# Fitting an antibody to a RelE/ParE family toxin

How do you grip a surface where oily and charged side chains sit side by side? Covering hydrophobic groups generally pays, but covering a charge strips away its water, and that costs energy unless a partner compensates. We face this problem on a type II toxin-antitoxin system RelE/ParE family toxin from Moorena, at a site that mixes leucines, methionines and aromatic rings with acids and arginines.

Here is the target: MTFSMQKSALFMRQWRDYAQNYKNRAGVDVAERFIAAVEQALDFIKNNPYACALYDAGEGYEDLQVYQFRKWRLQGFPHAVLFRLEDNATILVEVLYAHKMHIPSRLMSDMEGI

And here is our starting antibody Fv: VH: QVQLVQSGAEVKKPGSSVKVSCKASGYNFIVNIISWVRQAPGQGLEWMGRIGVALSFRNYAQKFQGRVTITADKSTSTAYMELSSLRSEDTAVYYCARSKRTLRLTADLDYWGQGTTVTVSS VL: QSVLTQPPSASGTPGQRVTISCSGSSSNIGDDSVNWYQQLPGTAPKLLIYDSNKRPRGVPDRFSGSKSGTSASLAISGLQSEDEADYYCAAADYDLKSIVFGGGIKLTVL

Co-folded model of the target and the binder:
């Protein structure tokens, strides 16, 4: 099975901003480990998209289920990648969230546009 | 495979309203976005607004706020654009167009309808 | 008045390379991707370039896009007579909360 992967502008911005924050607060070595953790997560997702669990946003957020987001946590960092599959051939990597966020409300806001 | 088919040409009087339809096929209508773009004769492209179908969120260009209403019918995979209080300068070809990206406003409109000519004259 | 600025026209001869410019601001091109549309006479626009430099399936590789700062360029190499069309740049503008287009550029193939 061969998937193409597209990363959203928002995901790329979040990736850059988190990495820059780690560089500023914890140094280059931690920032490089964070970048590598995201790359490893994206590689895993690309090769194993169906092994990543369907995200259940919970009560009050049932409408998000129509998008069938999948979630994969980074190794060694408190972040998760949320992505979608389209046409069973394309992986749309949508956002990179810290696990302290209330993900359902943040997804709702991000899905509603600017 | 992806197809957006629009309703036919309309001739309208000033002060009336027009509602143009856009029937989608060949993709998952519900998880995508439909934008409406118009083009007056001899003029450039002008974005009017969009609808995110699943959650029914809407964004309208400031110029059309208060006059445009964009809706969608999930059961028929059809989007609608209604423009009220028509003026002669609303004479244009009106297009619907799809965007795959659902998280942010994006200008990557990958499939377009054939266009609907709306003529506003006395 | 278009938010994105394009020259009104350009011309070239078959086989030439032409470059079409688009100028914006930090609220649009400076902060997001640029898309390019080709509009042949009497037809709907067609997406030519997305994400600033990527081609949809079916678009020839002689079309290429680039972005630098608040400006973008569309290059057409090996110009052909069927490339005679109007070309529009487009981007999201986060201050206006809108998709914005350039005024369009008429490319003539001599």
């Amino acid at each position: 099975m061969t998937f193409s992967m597209q990363k959203s502008a928002l995901f790329m911005r979040q990736w850059r901003d988190y990495a820059q924050n780690y560089k500023n607060r914890a140094g280059v070595d931690v920032a490089e480990r964070f970048i590598a953790a995201v790359e490893q997560a994206l590689d895993f997702i690309k090769n194993n998209p169906y092994a990543c669990a369907l995200y259940d946003a919970g009560e009050g957020y049932e409408d998000l289920q129509v998008y069938q987001f999948r979630k994969w946590r980074l190794q060694g960092f408190p972040h998760a990648v949320l992505f979608r599959l389209e046409d069973n051939a394309t992986i749309l990597v949508e956002v990179l969230y810290a696990h302290k966020m209330h993900i359902p409300s943040r997804l709702m806001s991000d899905m509603e546009g600017i | 495979q992806v197809q957006l088919v629009q309703s036919g040409a309309e001739v309208k009087k000033p002060g009336s309203s027009v509602k143009v339809s856009c029937k989608a096929s060949g993709y998952n209508f519900i998880v995508n976005i439909i934008s409406w773009v118009r083009q007056a004769p001899g003029q450039g492209l002008e974005w009017m607004g969009r609808i995110g179908v699943a959650l029914s969120f809407r964004n309208y260009a400031q110029k059309f706020q208060g006059r445009v209403t964009i809706t969608a019918d999930k059961s028929t995979s059809t989007a609608y654009m209604e423009l009220s209080s028509l003026r002669s300068e609303d004479t244009a070809v009106y297009y619907c167009a799809r965007s795959k990206r659902t998280l942010r406003l994006t200008a990557d409109l990958d499939y377009w309808g054939q266009g609907t000519t709306v003529t506003v004259s006395s | 008045q278009s938010v994105l600025t394009q020259p009104p026209s350009a011309s070239g001869t078959p086989g030439q390379r032409v470059t079409i410019s688009c100028s914006g601001s930090s609220s649009n091109i400076g902060d997001d991707s640029v898309n390019w549309y080709q509009q042949l006479p009497g037809t709907a626009p067609k997406l030519l370039i997305y994400d600033s430099n990527k081609r949809p399936r079916g678009v020839p590789d002689r079309f290429s896009g680039s972005k630098s700062g608040t400006s973008a360029s569309l290059a057409i190499s090996g110009l052909q007579s069927e490339d005679e069309a109007d070309y529009y740049c487009a981007a999201a503008d986060y201050d206006l909360k809108s998709i914005v287009f350039g005024g369009g550029i008429k490319l003539t193939v001599l």

Numbering runs sequentially along each chain, without an antibody scheme. Every structure and outcome that follows is computed from a predicted interface, and none is measured.

At the start, heavy V31, A54 and L55 gather around target Y67. Heavy F57, T102 and L103 meet target M111, while heavy L105 and light Y94 rest against the target's last residue, I114. This design is the current lead until a candidate beats it.

## Heavy K100P

We begin with heavy K100P, and predicted binding stays about the same. The CDR-H3 lysine lies against target E86, whereas proline only grazes target R84 and E86. The lysine's contact seems to contribute little, and we keep the starting design.

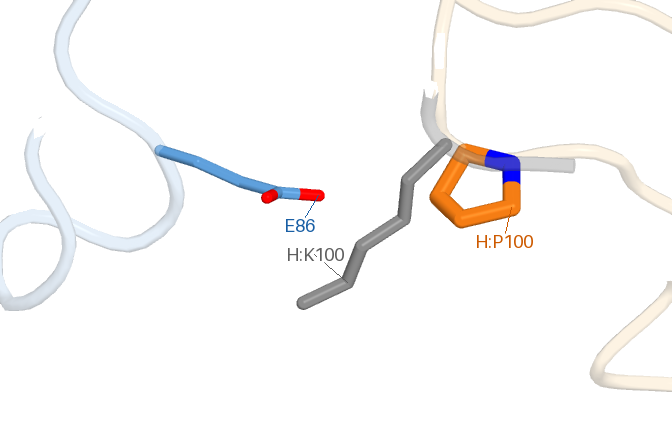
Heavy K100P beside target E86, with the old side chain gray, the new one orange and target residues blue. The close-ups each come from a single predicted structure, whose polar contacts are dashed; the text goes by what most predictions agree on, which may be fewer bonds.

## Heavy I30D

With heavy I30D, the modelled interface deteriorates. This CDR-H1 isoleucine has no consistent contact with the target, and the aspartate candidate cannot be placed reliably. The contacts leave this result unexplained.

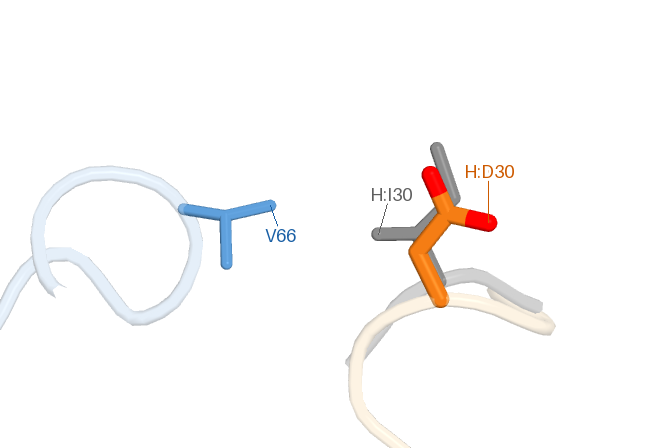
Heavy I30D, shown with target V66.

## Heavy L103K

Heavy L103K gives weaker predicted binding. The leucine, in CDR-H3, sits against target E94, D110 and M111. Those acids might seem to invite a lysine, yet the candidate has no dependable binding arrangement. A reasonable inference is that this spot prefers a nonpolar side chain despite its charged neighbours.

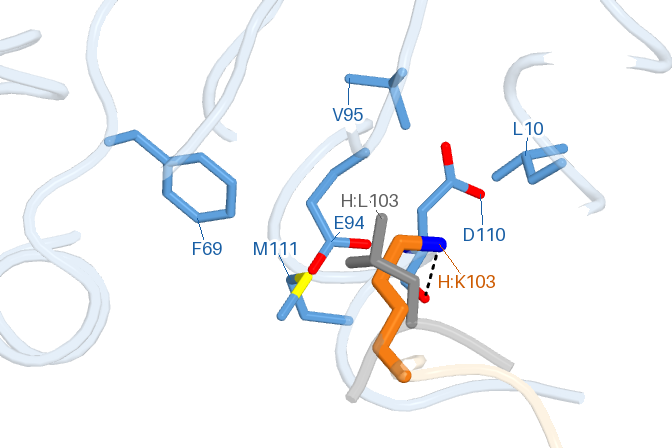
Heavy L103K among target L10, F69, E94, V95, D110 and M111.

## Heavy L55D

In CDR-H2 we try heavy L55D, and the modelled interface gets worse. Leucine contacts target D63, Y67 and M108; with aspartate, the geometry of the complex is uncertain. The edit probably sacrifices hydrophobic contact while bringing a negative charge toward target D63.

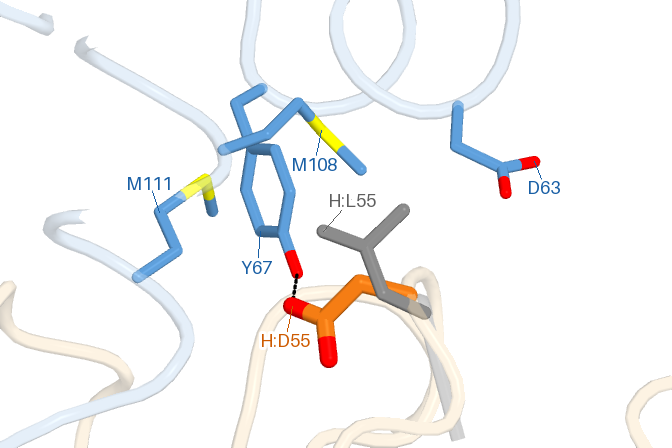
Heavy L55D with target D63, Y67, M108 and M111.

## Light Y50R

For light Y50R, predicted binding is weaker. This framework tyrosine only brushes target Q6, and the arginine candidate yields no trustworthy placement. So faint a contact hardly accounts for the loss.

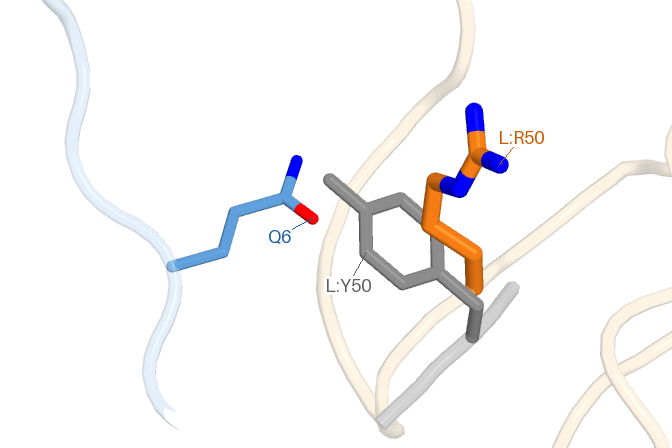
Light Y50R near target Q6.

## Heavy T102I

Next is heavy T102I, and the modelled interface improves greatly. Threonine hydrogen-bonds to target R84 and contacts target M111. Isoleucine instead lies against target Y67 and R84. Elsewhere, heavy R50 gains a hydrogen bond to the backbone of target M111, and heavy R101 reaches target S8.

Why might giving up a hydrogen bond help? A hydroxyl already bonds well with water, so its net gain at an interface can be small. Isoleucine keeps the branched shape and adds nonpolar surface, which plausibly suits a tyrosine ring and an arginine's hydrocarbon stem. This candidate becomes the current lead.

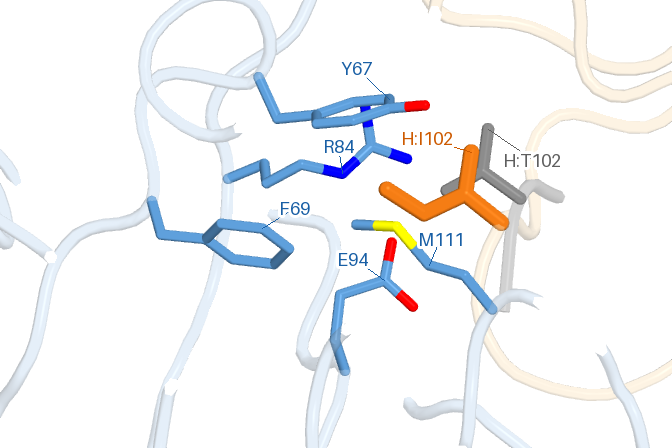
Heavy T102I among target Y67, F69, R84, E94 and M111.

## Light K97R

Light K97R leaves predicted binding essentially unchanged. In CDR-L3, lysine and arginine both just skim target I114. With the same charge and the same marginal contact, there is little to separate them, and lysine stays.

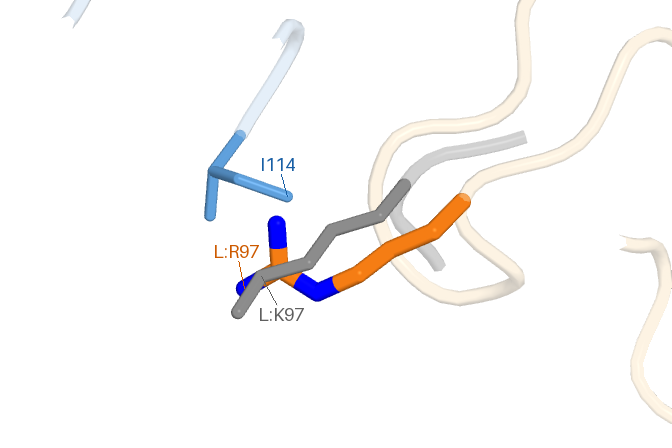
Light K97R beside target I114.

## Heavy K100R

With heavy K100R, the modelled interface is about as good as before. In the current lead, the lysine has a salt bridge with target E86 and a backbone hydrogen bond to target R84. Arginine keeps the bridge but hydrogen-bonds to target Q6 instead, while heavy L105 picks up contact with target I114. It looks like an even trade, and we leave it behind.

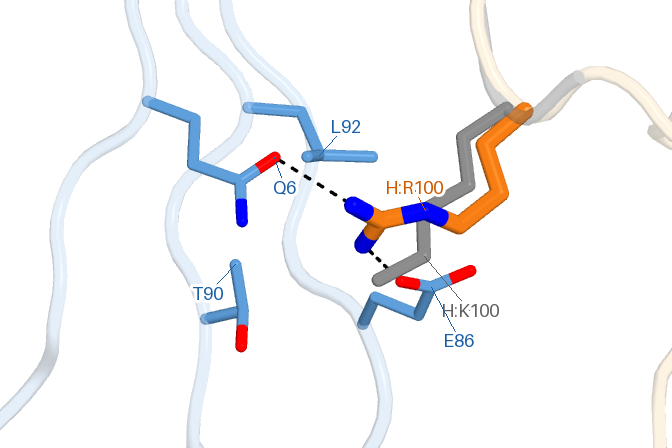
Heavy K100R with target Q6, E86, T90 and L92.

## Heavy R104M

Heavy R104M makes no appreciable difference to predicted binding. The CDR-H3 arginine contacts target L10, shares a backbone-to-backbone hydrogen bond with target D110, and sits close to the like charge of target R13. Methionine removes that charge and preserves the rest, suggesting that the repulsion costs little. The current lead stands.

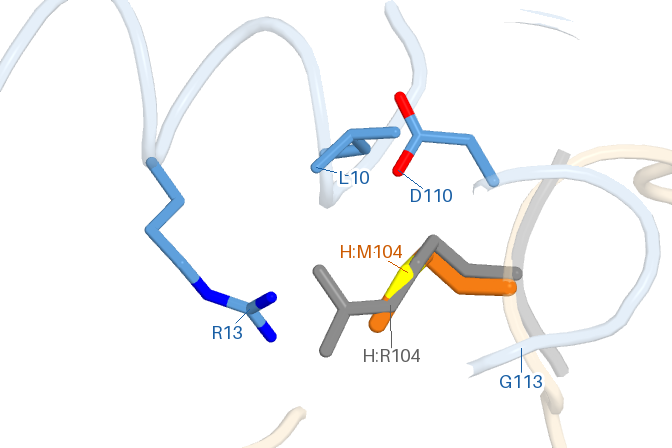
Heavy R104M with target L10, R13, D110 and G113.

## Heavy I102N

When we make heavy I102N, the modelled interface deteriorates. Isoleucine's packing against target Y67 and R84 gives way to glancing contacts with those residues and target M111. The hydrogen bonds from heavy R50 to target M111 and from heavy R104 to target D110 disappear, as does the contact of heavy R101 with target S8.

Threonine and asparagine are both polar, and both trail isoleucine. We can infer that nonpolar packing here helps seat the surrounding loops, and isoleucine remains.

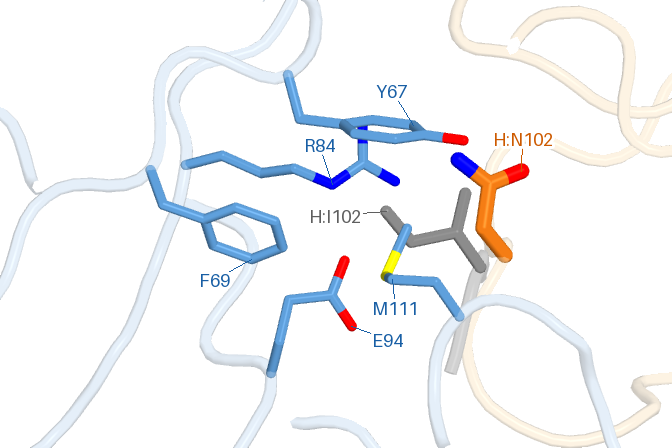
Heavy I102N among target Y67, F69, R84, E94 and M111.

## Heavy A54G

After heavy A54G, predicted binding holds level. Removing the methyl group leaves this CDR-H2 position scarcely touching target Y67, while heavy I30 gains contact with target V66. The changes may offset each other, and we keep alanine.

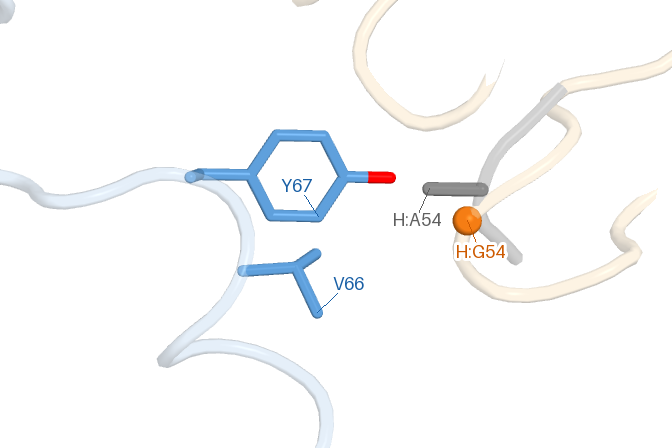
Heavy A54G beside target V66 and Y67.

## Heavy R104E

Heavy R104E reverses a charge, and the modelled interface comes out about even. Glutamate keeps the contact with target L10 and the backbone bond with target D110, and forms a salt bridge with target R13. However, it also sits near the negative charge of target D110, and heavy R101 loses contact with target S8.

Positive, neutral and negative side chains fare alike here, perhaps because the contacts they share matter more than charge. Arginine stays.

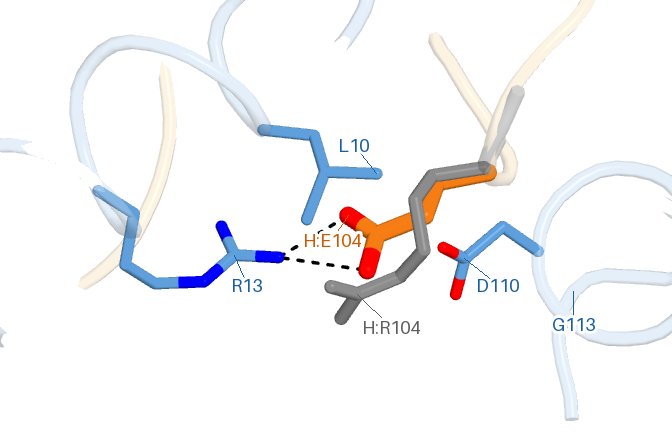
Heavy R104E with target L10, R13, D110 and G113.

## Heavy V31Q

Heavy V31Q roughly ties the current lead in predicted binding. The CDR-H1 valine rests on target V66 and Y67. Glutamine still meets target Y67 and hydrogen-bonds to target Q68 and the backbone of target V66, a residue that heavy A54 now contacts too. The new bonds may only repay the cost of shedding water, and the edit is not carried forward.

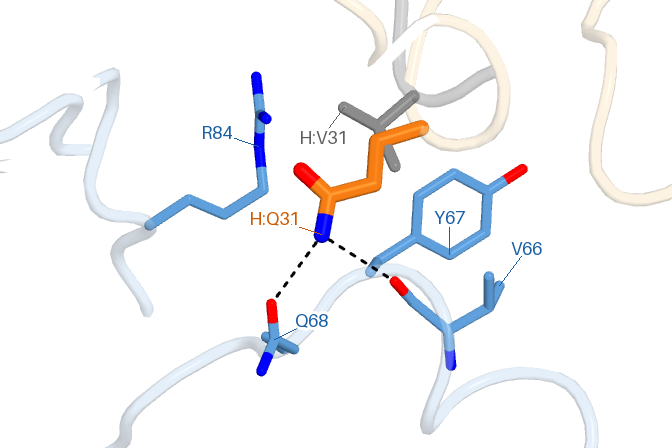
Heavy V31Q with target V66, Y67, Q68 and R84.

## Light A92V

With light A92V, predicted binding is stronger. The CDR-L3 alanine has no stable target contact, and even valine only brushes target I114. More happens elsewhere: heavy I30 meets target V66, heavy R50 hydrogen-bonds to the backbone of target G113, and heavy R104 leans on target I114.

The benefit may therefore be indirect, with the extra bulk adjusting how the heavy loops sit. The current lead now carries heavy T102I + light A92V.

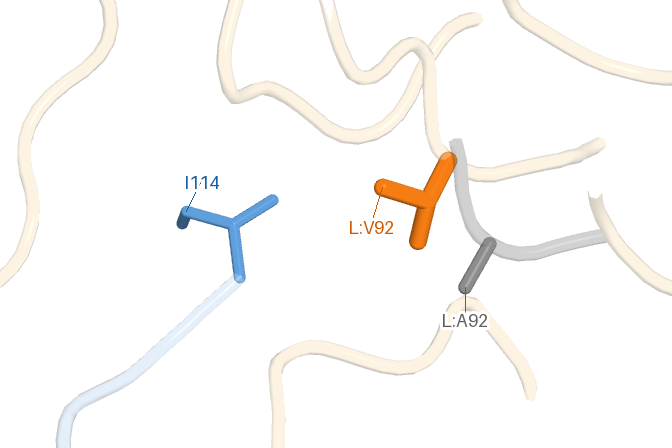
Light A92V near target I114.

## Heavy L103F

Heavy L103F improves the modelled interface. In the current lead, leucine contacts target L10, E94, D110 and M111. Phenylalanine keeps these and also reaches target F69, V95 and L107. Heavy L55 gains target L64 and M111, and heavy R50 adds a hydrogen bond to the backbone of target E112, although heavy K100 loses its salt bridge with target E86.

The ring appears to fill a hydrophobic pocket that leucine only partly occupies, which would also explain why lysine fares poorly here. We carry this edit forward.

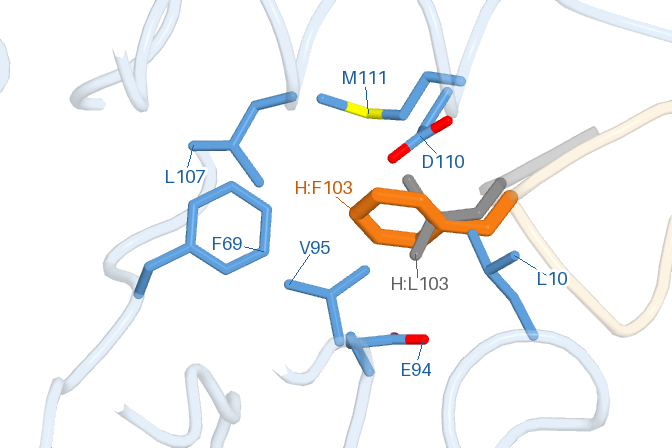
Heavy L103F among target L10, F69, E94, V95, L107, D110 and M111.

## Heavy T102I + light A92V + heavy L103F

The best design overall combines these edits. Its interface is modelled with confidence, and its predicted binding is far stronger than that of the starting design.

Here is its sequence: VH: QVQLVQSGAEVKKPGSSVKVSCKASGYNFIVNIISWVRQAPGQGLEWMGRIGVALSFRNYAQKFQGRVTITADKSTSTAYMELSSLRSEDTAVYYCARSKRIFRLTADLDYWGQGTTVTVSS VL: QSVLTQPPSASGTPGQRVTISCSGSSSNIGDDSVNWYQQLPGTAPKLLIYDSNKRPRGVPDRFSGSKSGTSASLAISGLQSEDEADYYCAAVDYDLKSIVFGGGIKLTVL

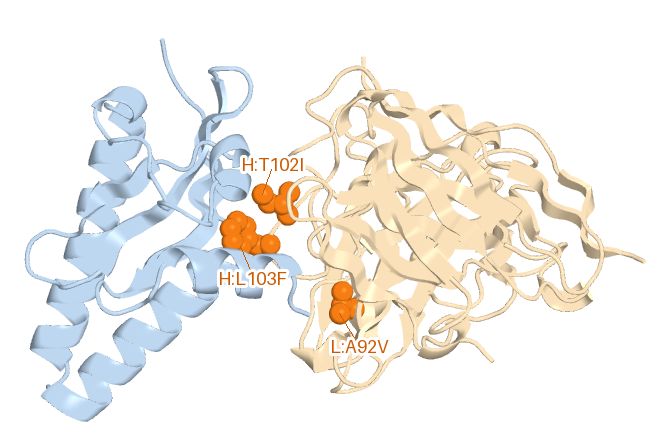
The whole final complex, with the target pale blue, the binder pale orange and the side chains of heavy T102I + light A92V + heavy L103F as orange spheres.

So what does this target want? The predictions favor a hydrophobic centre in CDR-H3: isoleucine at heavy 102 against target Y67 and R84, and phenylalanine at heavy 103 reaching target F69, V95 and L107. Alongside, they favor leucine at heavy 55 and valine over alanine at light 92. The target's tail is held by hydrogen bonds to its backbone from heavy R50, R104 and L105, with packing from heavy F57 and light Y94.

The predictions are largely indifferent to the edits tried at heavy 31, 54, 100 and 104 and at light 97, even those that add a hydrogen bond or salt bridge. They argue against small polar side chains at heavy 102, and against the charges tried in place of hydrophobic or aromatic residues: aspartate at heavy 30 or 55, lysine at heavy 103 and arginine at light 50.